# Nanobody variants against dTTP/UTP pyrophosphatase

The target was a dTTP/UTP pyrophosphatase from Gammaproteobacteria.

Target sequence: MNLVLASTSPRRKELLTHIGLGRSDFTFEQVAPDIDETPRSGELPRDYVQRLAAEKAQAGLALCSDMSQPAVLGSDTIVVLENEILGKPVDDADAKRVLRALSGRAHTVMTAVALANANHTAMRLVETLVRFCVLSDADIDAYVASQEPMDKAGSYGIQGLGGCFVESIDGSYSCVVGLPLVETRQLLSEAGII

Starting nanobody, numbered sequentially rather than by an antibody scheme: QVQLQESGGGLVQAGGSLRLSCTTSNFTLTDTWLSWFRQAPGEEREFVGAINSGTGSTWYADSVKGRFTISRDNAKNTFYLQMNSLKTEDTAVYYCAREGGIPSGGDEFVWGQGTQVTVSS

Modelled complex:
């Protein structure tokens, strides 16, 4: 089977590259599926993220009609606090509101990965608990002034300056970054790709 | 708010070279993928290459490997696309972009306004 990543994200591409463990024979193609990411009425966060991962993989598969035996990997990541999906902040005030809500508390990062081929779509859902330290207003103001949170779900990035706020994680670090490497390797191994 | 501004586009003969710049004004360069895309008339935007602002890791589309190089100057909040051995098929509007945050695997980038590159035969 020929591996395809259904994403143009450089971050997901970098993460997927690690799965080969440096082997030169681990390669993959990329496609850019276009799907409707609108949440459905009453849809639970974990159902939403799994649906999007599957739809990206399946839409990506439809773009591979000229490829022999494509296996298409789709993924989606959400940040959840008390059943609310925290999207990207709409402005600085929204980013500050979200950071105050996360301060001193745990929230969940959910990443789903789907691997689709002609016969089957396999799925993994990974949930990681992330705990913030207590944030002062000064730290929140400084972080928002950096503009780092403005294009990130949950108004923070663990790999950047926002890593200063993460007191602990229980689960998968790579899930928080955007592609859970252990679970992705399991899917690829089960499909005979690695 | 994050702003991206391209410069350095223009007309160049095939086989020539051109260097594009993308300057950021409200942007931390500690954990950000910075990308170049291009769009020829009547075509979709095409990924050209990217650099991680923190690590300096790069990658390139197959169509430009060996000819184009992306570099950064974090002190100036600027990254560059050095284009060598230009071909007429490289004619396009070139956009710099910053990767938007997850959860999207789609086209959630913050975009510049674009700069025209025209390669004449």
């Amino acid at each position: 089977m020929n591996l395809v990543l259904a994403s143009t994200s450089p971050r997901r591409k970098e993460l997927l590259t690690h799965i080969g463990l440096g082997r030169s024979d681990f390669t993959f193609e990329q496609v850019a599926p276009d799907i409707d990411e609108t949440p459905r009425s009453g849809e639970l966060p974990r159902d939403y993220v799994q649906r999007l991962a599957a739809e990206k993989a399946q839409a990506g598969l439809a773009l591979c009609s000229d490829m022999s035996q494509p296996a298409v990997l789709g993924s989606d990541t959400i940040v959840v606090l008390e059943n609310e999906i925290l999207g990207k902040p709409v402005d600085d005030a929204d980013a500050k509101r979200v950071l105050r809500a996360l301060s001193g508390r745990a929230h969940t990062v959910m990443t789903a990965v789907a691997l689709a081929n002609a016969n089957h779509t396999a799925m993994r859902l990974v949930e990681t608990l992330v705990r913030f330290c207590v944030l002062s207003d000064a730290d929140i103001d400084a972080y928002v002034a950096s503009q780092e949170p403005m294009d990130k779900a949950g108004s923070y990035g663990i790999q950047g300056l926002g890593g200063c706020f993460v007191e602990s994680i229980d689960g998968s670090y790579s899930c928080v970054v955007g592609l859970p490497l252990v679970e992705t390797r399991q899917l690829l191994s089960e499909a005979g790709i690695i | 708010q994050v702003q991206l501004q391209e410069s350095g586009g223009g007309l160049v003969q095939a086989g020539g070279s051109l260097r594009l710049s993308c300057t950021t004004s409200n942007f931390t360069l500690t954990d950000t993928w910075l990308s170049w895309f291009r769009q020829a008339p009547g075509e979709e935007r095409e990924f050209v290459g990217a650099i991680n602002s923190g690590t300096g890791s790069t990658w390139y589309a197959d169509s430009v490997k060996g000819r184009f190089t992306i570099s950064r100057d974090n002190a100036k909040n600027t990254f560059y696309l050095q284009m060598n051995s230009l071909k007429t098929e490289d004619t396009a509007v070139y956009y710099c972009a910053r990767e938007g945050g997850i959860p999207s695997g789609g086209d959630e980038f913050v975009w510049g306004q674009g700069t025209q590159v025209t390669v004449s035969s």

All structures and binding effects here were predicted by computation, not measured.

## G100S and E108D

With G100S and E108D in CDR3, the modelled complex seemed more tightly bound. Gly100 had only grazed the target's Asp151, whereas serine offered a small side chain that rested against it. The shorter Asp108 lost the salt bridge that Glu108 had made with target Lys88. Elsewhere, binder Trp59 gained contact with target Thr17, and binder Ile102 left target Arg11. The new packing may have outweighed the losses, and both changes entered the baseline.

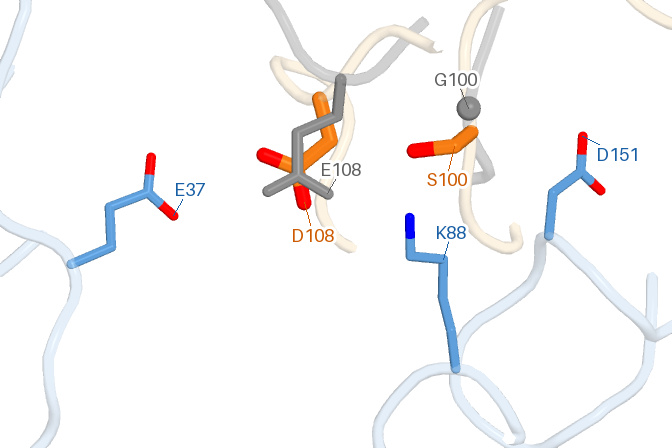
G100S and E108D near target Lys88 and Asp151, with old side chains gray, new ones orange and target residues blue. Throughout, dashed lines are the polar contacts of just the one model drawn; some don't hold up in repeat predictions, and the text doesn't count them.

## G101Y and S104E

The model suggested that G101Y and S104E in CDR3 left affinity far lower than before. Gly101 had shared a backbone hydrogen bond with target Asp151, and Ser104 had brushed target Thr77, Val176 and Val177. The variant had no reliable pose, but two larger side chains may have crowded the loop.

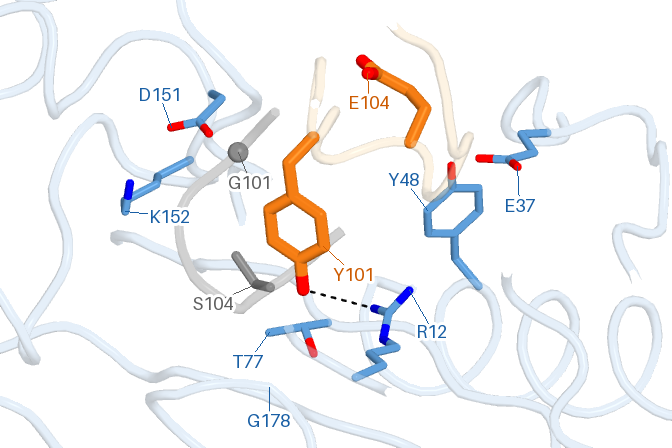
G101Y and S104E with target Arg12, Thr77, Asp151 and Lys152.

## W33D and D107Q

Under W33D in CDR1 and D107Q in CDR3, predicted affinity went down sharply. Trp33 had lain against target Pro10, Arg11 and Glu14, while Asp107 had hydrogen-bonded to target Ser7 and paired with Arg12. The variant could not be placed with confidence, plausibly because it gave up an aromatic surface and a salt bridge together.

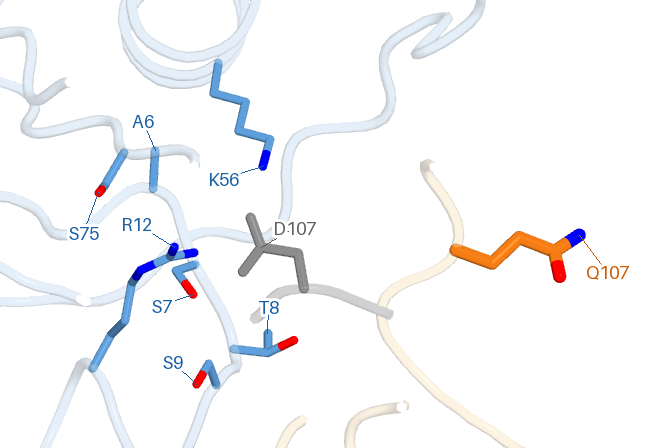
D107Q laid onto the baseline pose, near target Ser7 and Arg12.

## W59D and P103G

With W59D in CDR2 and P103G in CDR3, the target was predicted to be engaged less well than by the baseline. Asp59 formed a salt bridge with target Lys13 but lacked tryptophan's contact with Thr17. Gly103, like the proline, touched the target only lightly. Binder Ile102 gained packing, but binder Trp33 left target Glu14 and binder Gly101 lost its backbone bond. A more flexible loop may have contributed.

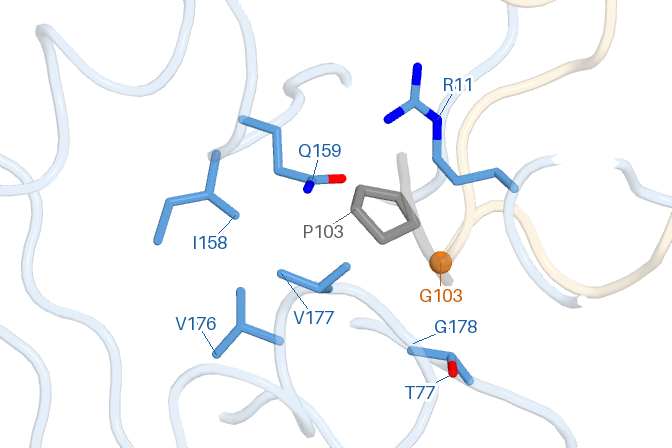
P103G with target Thr77, Ile158 and Gln159.

## G101A and S104R

For G101A and S104R in CDR3, the predicted outcome was a loss of affinity. No dependable pose showed what became of Gly101's bond to target Asp151. Even alanine restricts backbone shapes open to glycine, and arginine may have been too long for Ser104's place, so either could have been responsible.

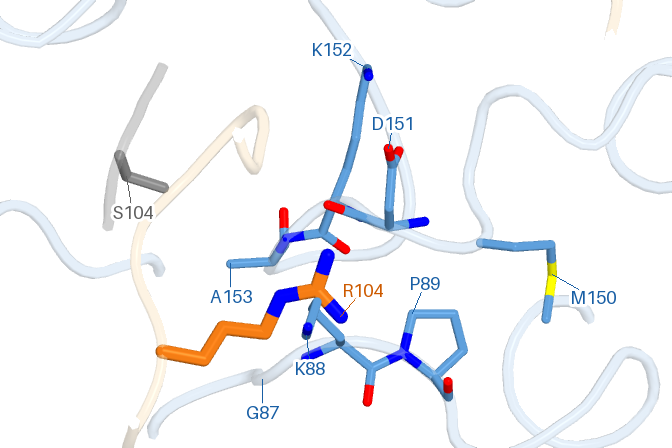
S104R laid onto the baseline pose, near target Lys88, Asp151 and Lys152.

## D31H and G101Y

With D31H in CDR1 and G101Y in CDR3, the modelled complex seemed much more loosely bound. Asp31 had formed a salt bridge with target Arg11 and a hydrogen bond with Gln159. The new pose was uncertain, but histidine could not supply that negative charge, and tyrosine again put bulk in place of Gly101.

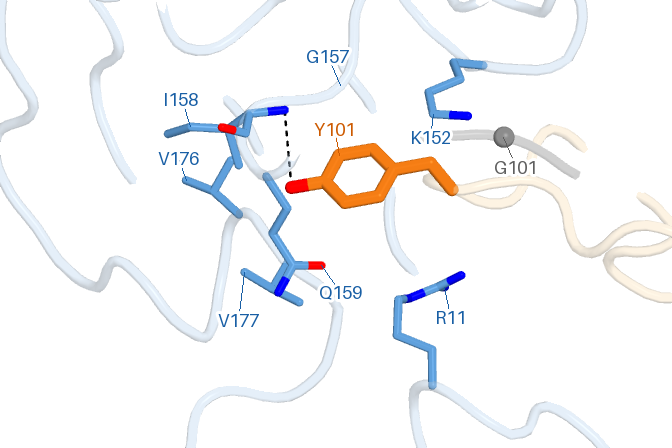
G101Y with target Arg11, Lys152, Ile158 and Gln159.

## G106D and D107Q

The model suggested that G106D and D107Q in CDR3 left affinity lower than before. Gly106's backbone had bonded to target Ser9, whereas Asp106 merely skimmed target Glu37, another acid. Gln107 kept none of Asp107's contacts with target Ser7 and Arg12. An acid one position earlier apparently did not compensate.

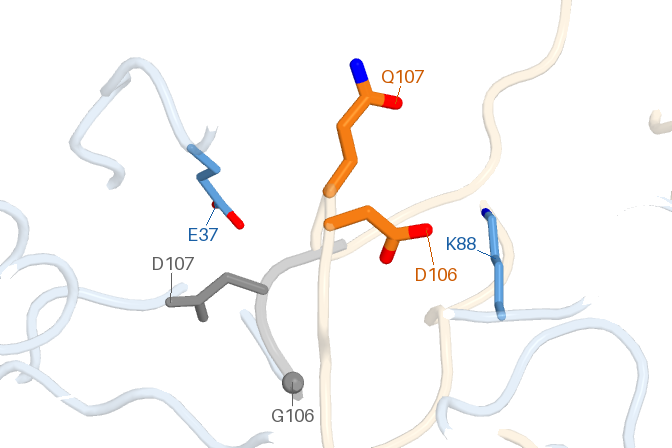
G106D and D107Q near target Glu37 and Lys88, with the old binder laid onto the new pose.

## E99N and D107N

Under E99N and D107N in CDR3, computed affinity fell steeply. Glu99 had hydrogen-bonded to target Ser9, and Asp107 had held target Ser7 and Arg12. No trustworthy pose emerged. Asparagine can still hydrogen-bond, so the cost may have come from removing two negative charges beside an arginine-bearing helix.

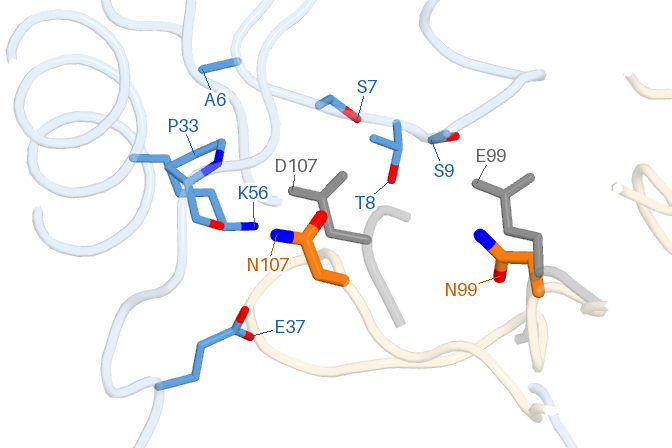
E99N and D107N laid onto the baseline pose, near target Ser7, Thr8 and Ser9.

## W59D and I102F

With W59D in CDR2 and I102F in CDR3, predicted engagement of the target was worse than the baseline's. Asp59 again paired with target Lys13 and gave up Thr17. Ile102 had only brushed target Lys152 and Ala153, while Phe102 settled against target Arg11, Arg12, Val177 and Gly178. These largely favorable-looking contacts did not explain the decline.

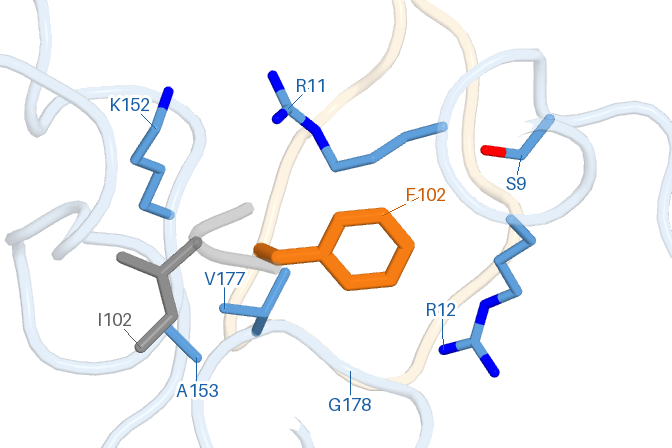
I102F with target Arg11, Arg12, Val177 and Gly178.

## G106K and D107Y

For G106K and D107Y in CDR3, the prediction was a large loss of affinity. The old pair had bonded to target Ser7, Ser9 and Arg12, and the new pair could not be positioned reliably. Adding bulk and positive charge while removing an acid probably suited the neighborhood of that arginine poorly.

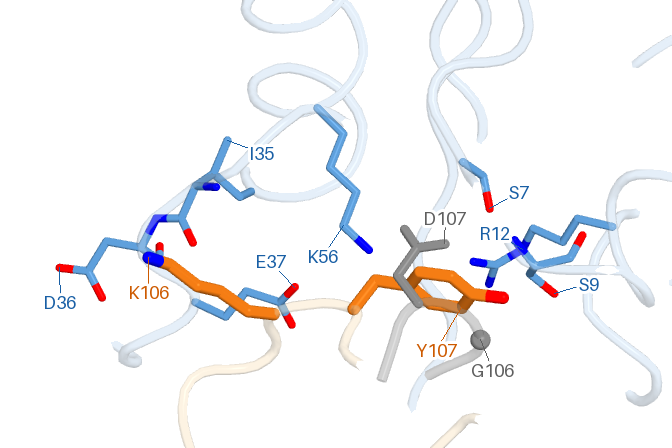
G106K and D107Y laid onto the baseline pose, near target Ser7, Ser9 and Arg12.

## A50W, W59S and E99N

With A50W and W59S in CDR2 and E99N in CDR3, the predicted complex seemed far more loosely bound. Ala50 had touched target Pro10, Trp59 had covered target Lys13 and Thr17, and Glu99 had bonded to target Ser9. Without a credible pose, crowding at Pro10 and the missing acid both remained possible causes.

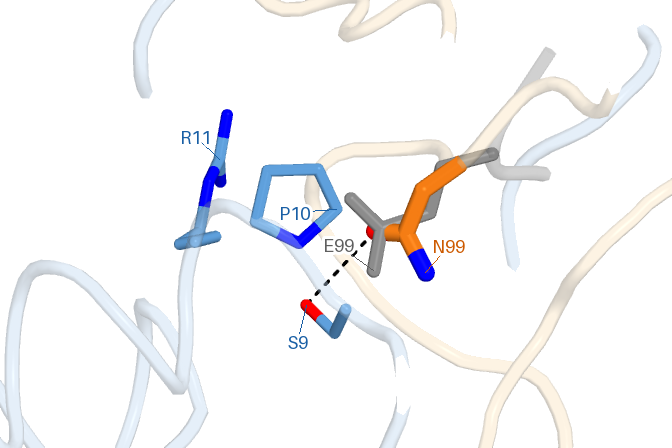
E99N with target Ser9, Pro10 and Arg11.

## S104A and G106P

The model suggested that S104A and G106P in CDR3 left affinity higher than before. In a shifted pose, Ala104 sat against target Thr77, which serine had only grazed, and its backbone bonded to target Arg11. Pro106 exchanged glycine's bond to target Ser9 for packing on Arg11 and Arg12. Binder Ser100 and Ile102 also reached that Arg11, while binder Gly101 released target Asp151. Proline may have stiffened the loop in a useful shape. Both changes joined the baseline.

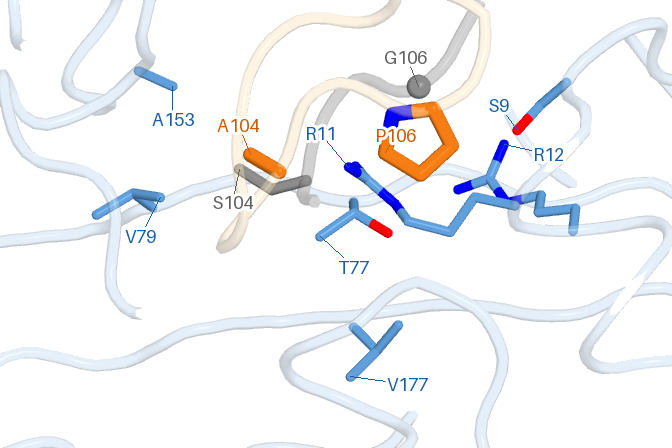
S104A and G106P with target Ser9, Arg11, Arg12 and Thr77.

## A104Y and P106W

Under A104Y and P106W in CDR3, predicted affinity dropped greatly. Tyr104 reached target Lys88, Lys152 and Ala153 instead of Thr77, and Trp106 extended past target Arg12 to Leu5, Ser75 and Leu179. Meanwhile, binder Ile102 lost target Ile158 and Val176, and binder Asp107 lost a bond to target Ser9. The large rings may have made their contacts by displacing their neighbors.

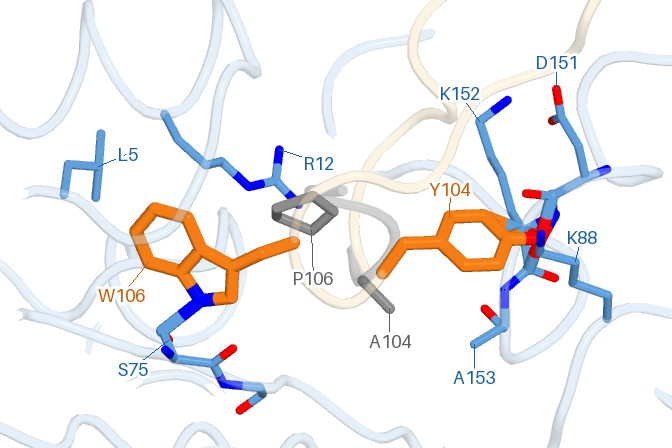
A104Y and P106W with target Arg12, Ser75, Lys88 and Ala153.

## S100W, P103M and A104D

With S100W, P103M and A104D in CDR3, the target was predicted to be engaged much less well than by the baseline. Ser100 had bonded to target Arg11 and Asp151, Pro103 had nestled against target Val79, Val109 and Tyr156, and Ala104 had met target Thr77. The new pose was unresolved, but this closely fitted stretch probably had little room for larger residues.

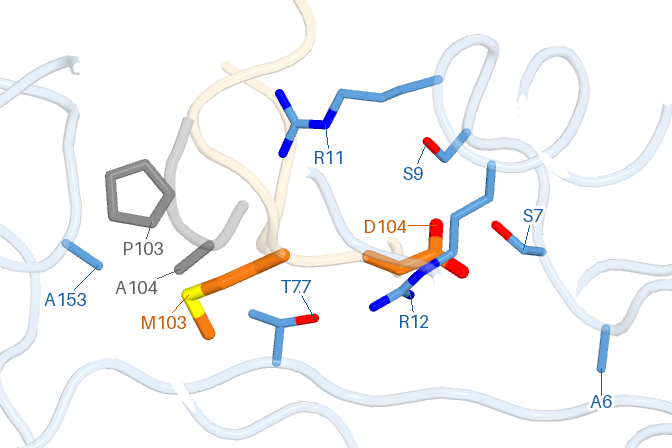
P103M and A104D laid onto the baseline pose, near target Arg11, Arg12 and Thr77.

## T28F, S35L and W59V

For T28F and S35L in CDR1 and W59V in CDR2, the predicted outcome was a gain of affinity. Leu35 packed against target Pro10, a nonpolar ring that serine had scarcely reached. Val59 reduced tryptophan's contacts with target Pro10, Lys13 and Gln30 to a light touch on Lys13, and position 28 made no lasting contact before or after. Binder Asp31 gained a salt bridge to target Arg11, and binder Ser100 and Ile102 gained backbone bonds, although binder Glu99 left target Ser9 and Pro10. Leucine was a plausible contributor but was not tested alone. All three changes were carried forward.

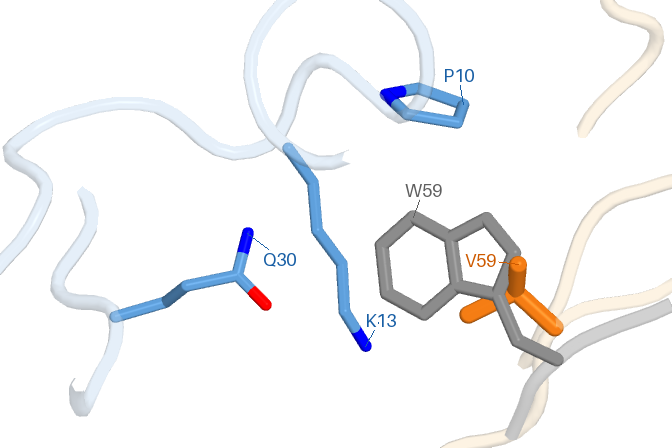
W59V with target Pro10, Lys13 and Gln30.

## W33Y and P106G

With W33Y in CDR1 and P106G in CDR3, the modelled complex seemed much more loosely bound. Tyr33 kept the packing on target Pro10 and Arg11 and added a hydrogen bond to Glu14. Gly106 lost proline's backbone bond to target Ser9 and its close fit against Arg12 and Gly178. The pose shifted and binder Ile102 let go of target Ile158, consistent with a slacker loop, though the smaller ring at position 33 may also have mattered.

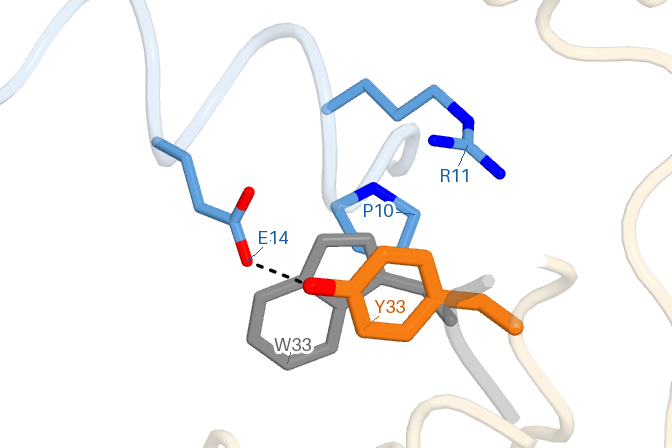
W33Y with target Pro10, Arg11 and Glu14.

## I102F and F109Y

The model suggested that I102F and F109Y in CDR3 left affinity lower than before. Phe102 kept isoleucine's backbone bonds to target Ile158 and Gln159 but lost Val176, while Tyr109 stayed as peripheral as phenylalanine had been. Both variants containing I102F fell behind, hinting that a branched side chain fitted better than a flat ring, though neither isolated it.

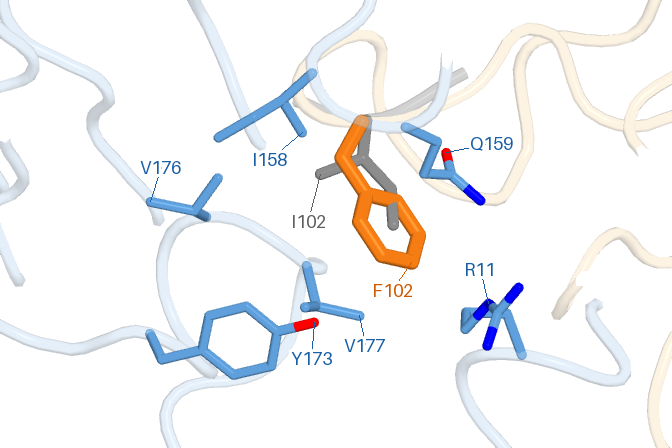
I102F with target Arg11, Ile158, Gln159 and Val176.

## T28F, S35L, W59V, G100S, S104A, G106P and E108D together

The best design carried these changes and was predicted to bind far better than the start, with moderate confidence in its modelled interface.

Final sequence: QVQLQESGGGLVQAGGSLRLSCTTSNFFLTDTWLLWFRQAPGEEREFVGAINSGTGSTVYADSVKGRFTISRDNAKNTFYLQMNSLKTEDTAVYYCARESGIPAGPDDFVWGQGTQVTVSS

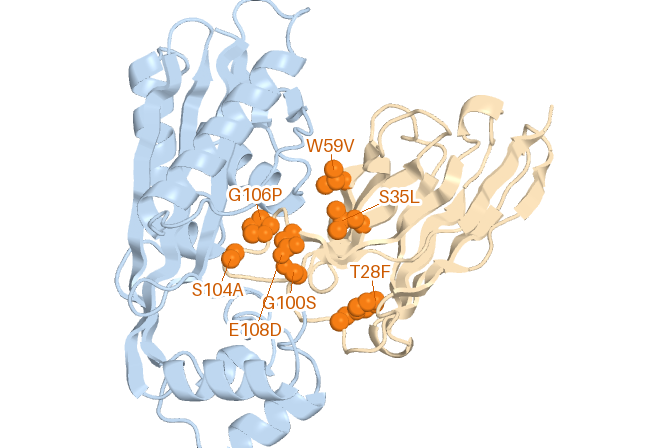
The final complex, with the target pale blue, the binder pale orange and side chains that differ from the start as orange spheres.

The predictions favored binder acids facing the target's basic residues: Asp31 and Glu99 at Arg11, Asp107 at Arg12, and Asp108 at Lys88, a pairing present in the final model. Binder Arg98 supplied the opposite charge for target Asp151. Around target Pro10, they favored nonpolar cover from binder Trp33 and Leu35, while position 59 did not need a large ring.

In CDR3, they favored small residues at 100, 101 and 104, and a branched hydrophobic Ile102 against target Ile158, Val176 and Val177. Prolines suited binder position 103, against target Val79, Val109 and Tyr156, and position 106, beside target Arg12. Because changes always came in groups, these preferences remained inferences. The predictions argued most consistently against removing the acids at binder positions 31, 99 and 107, and against putting bulky or charged side chains at 101, 104 and 106, even where these added contacts.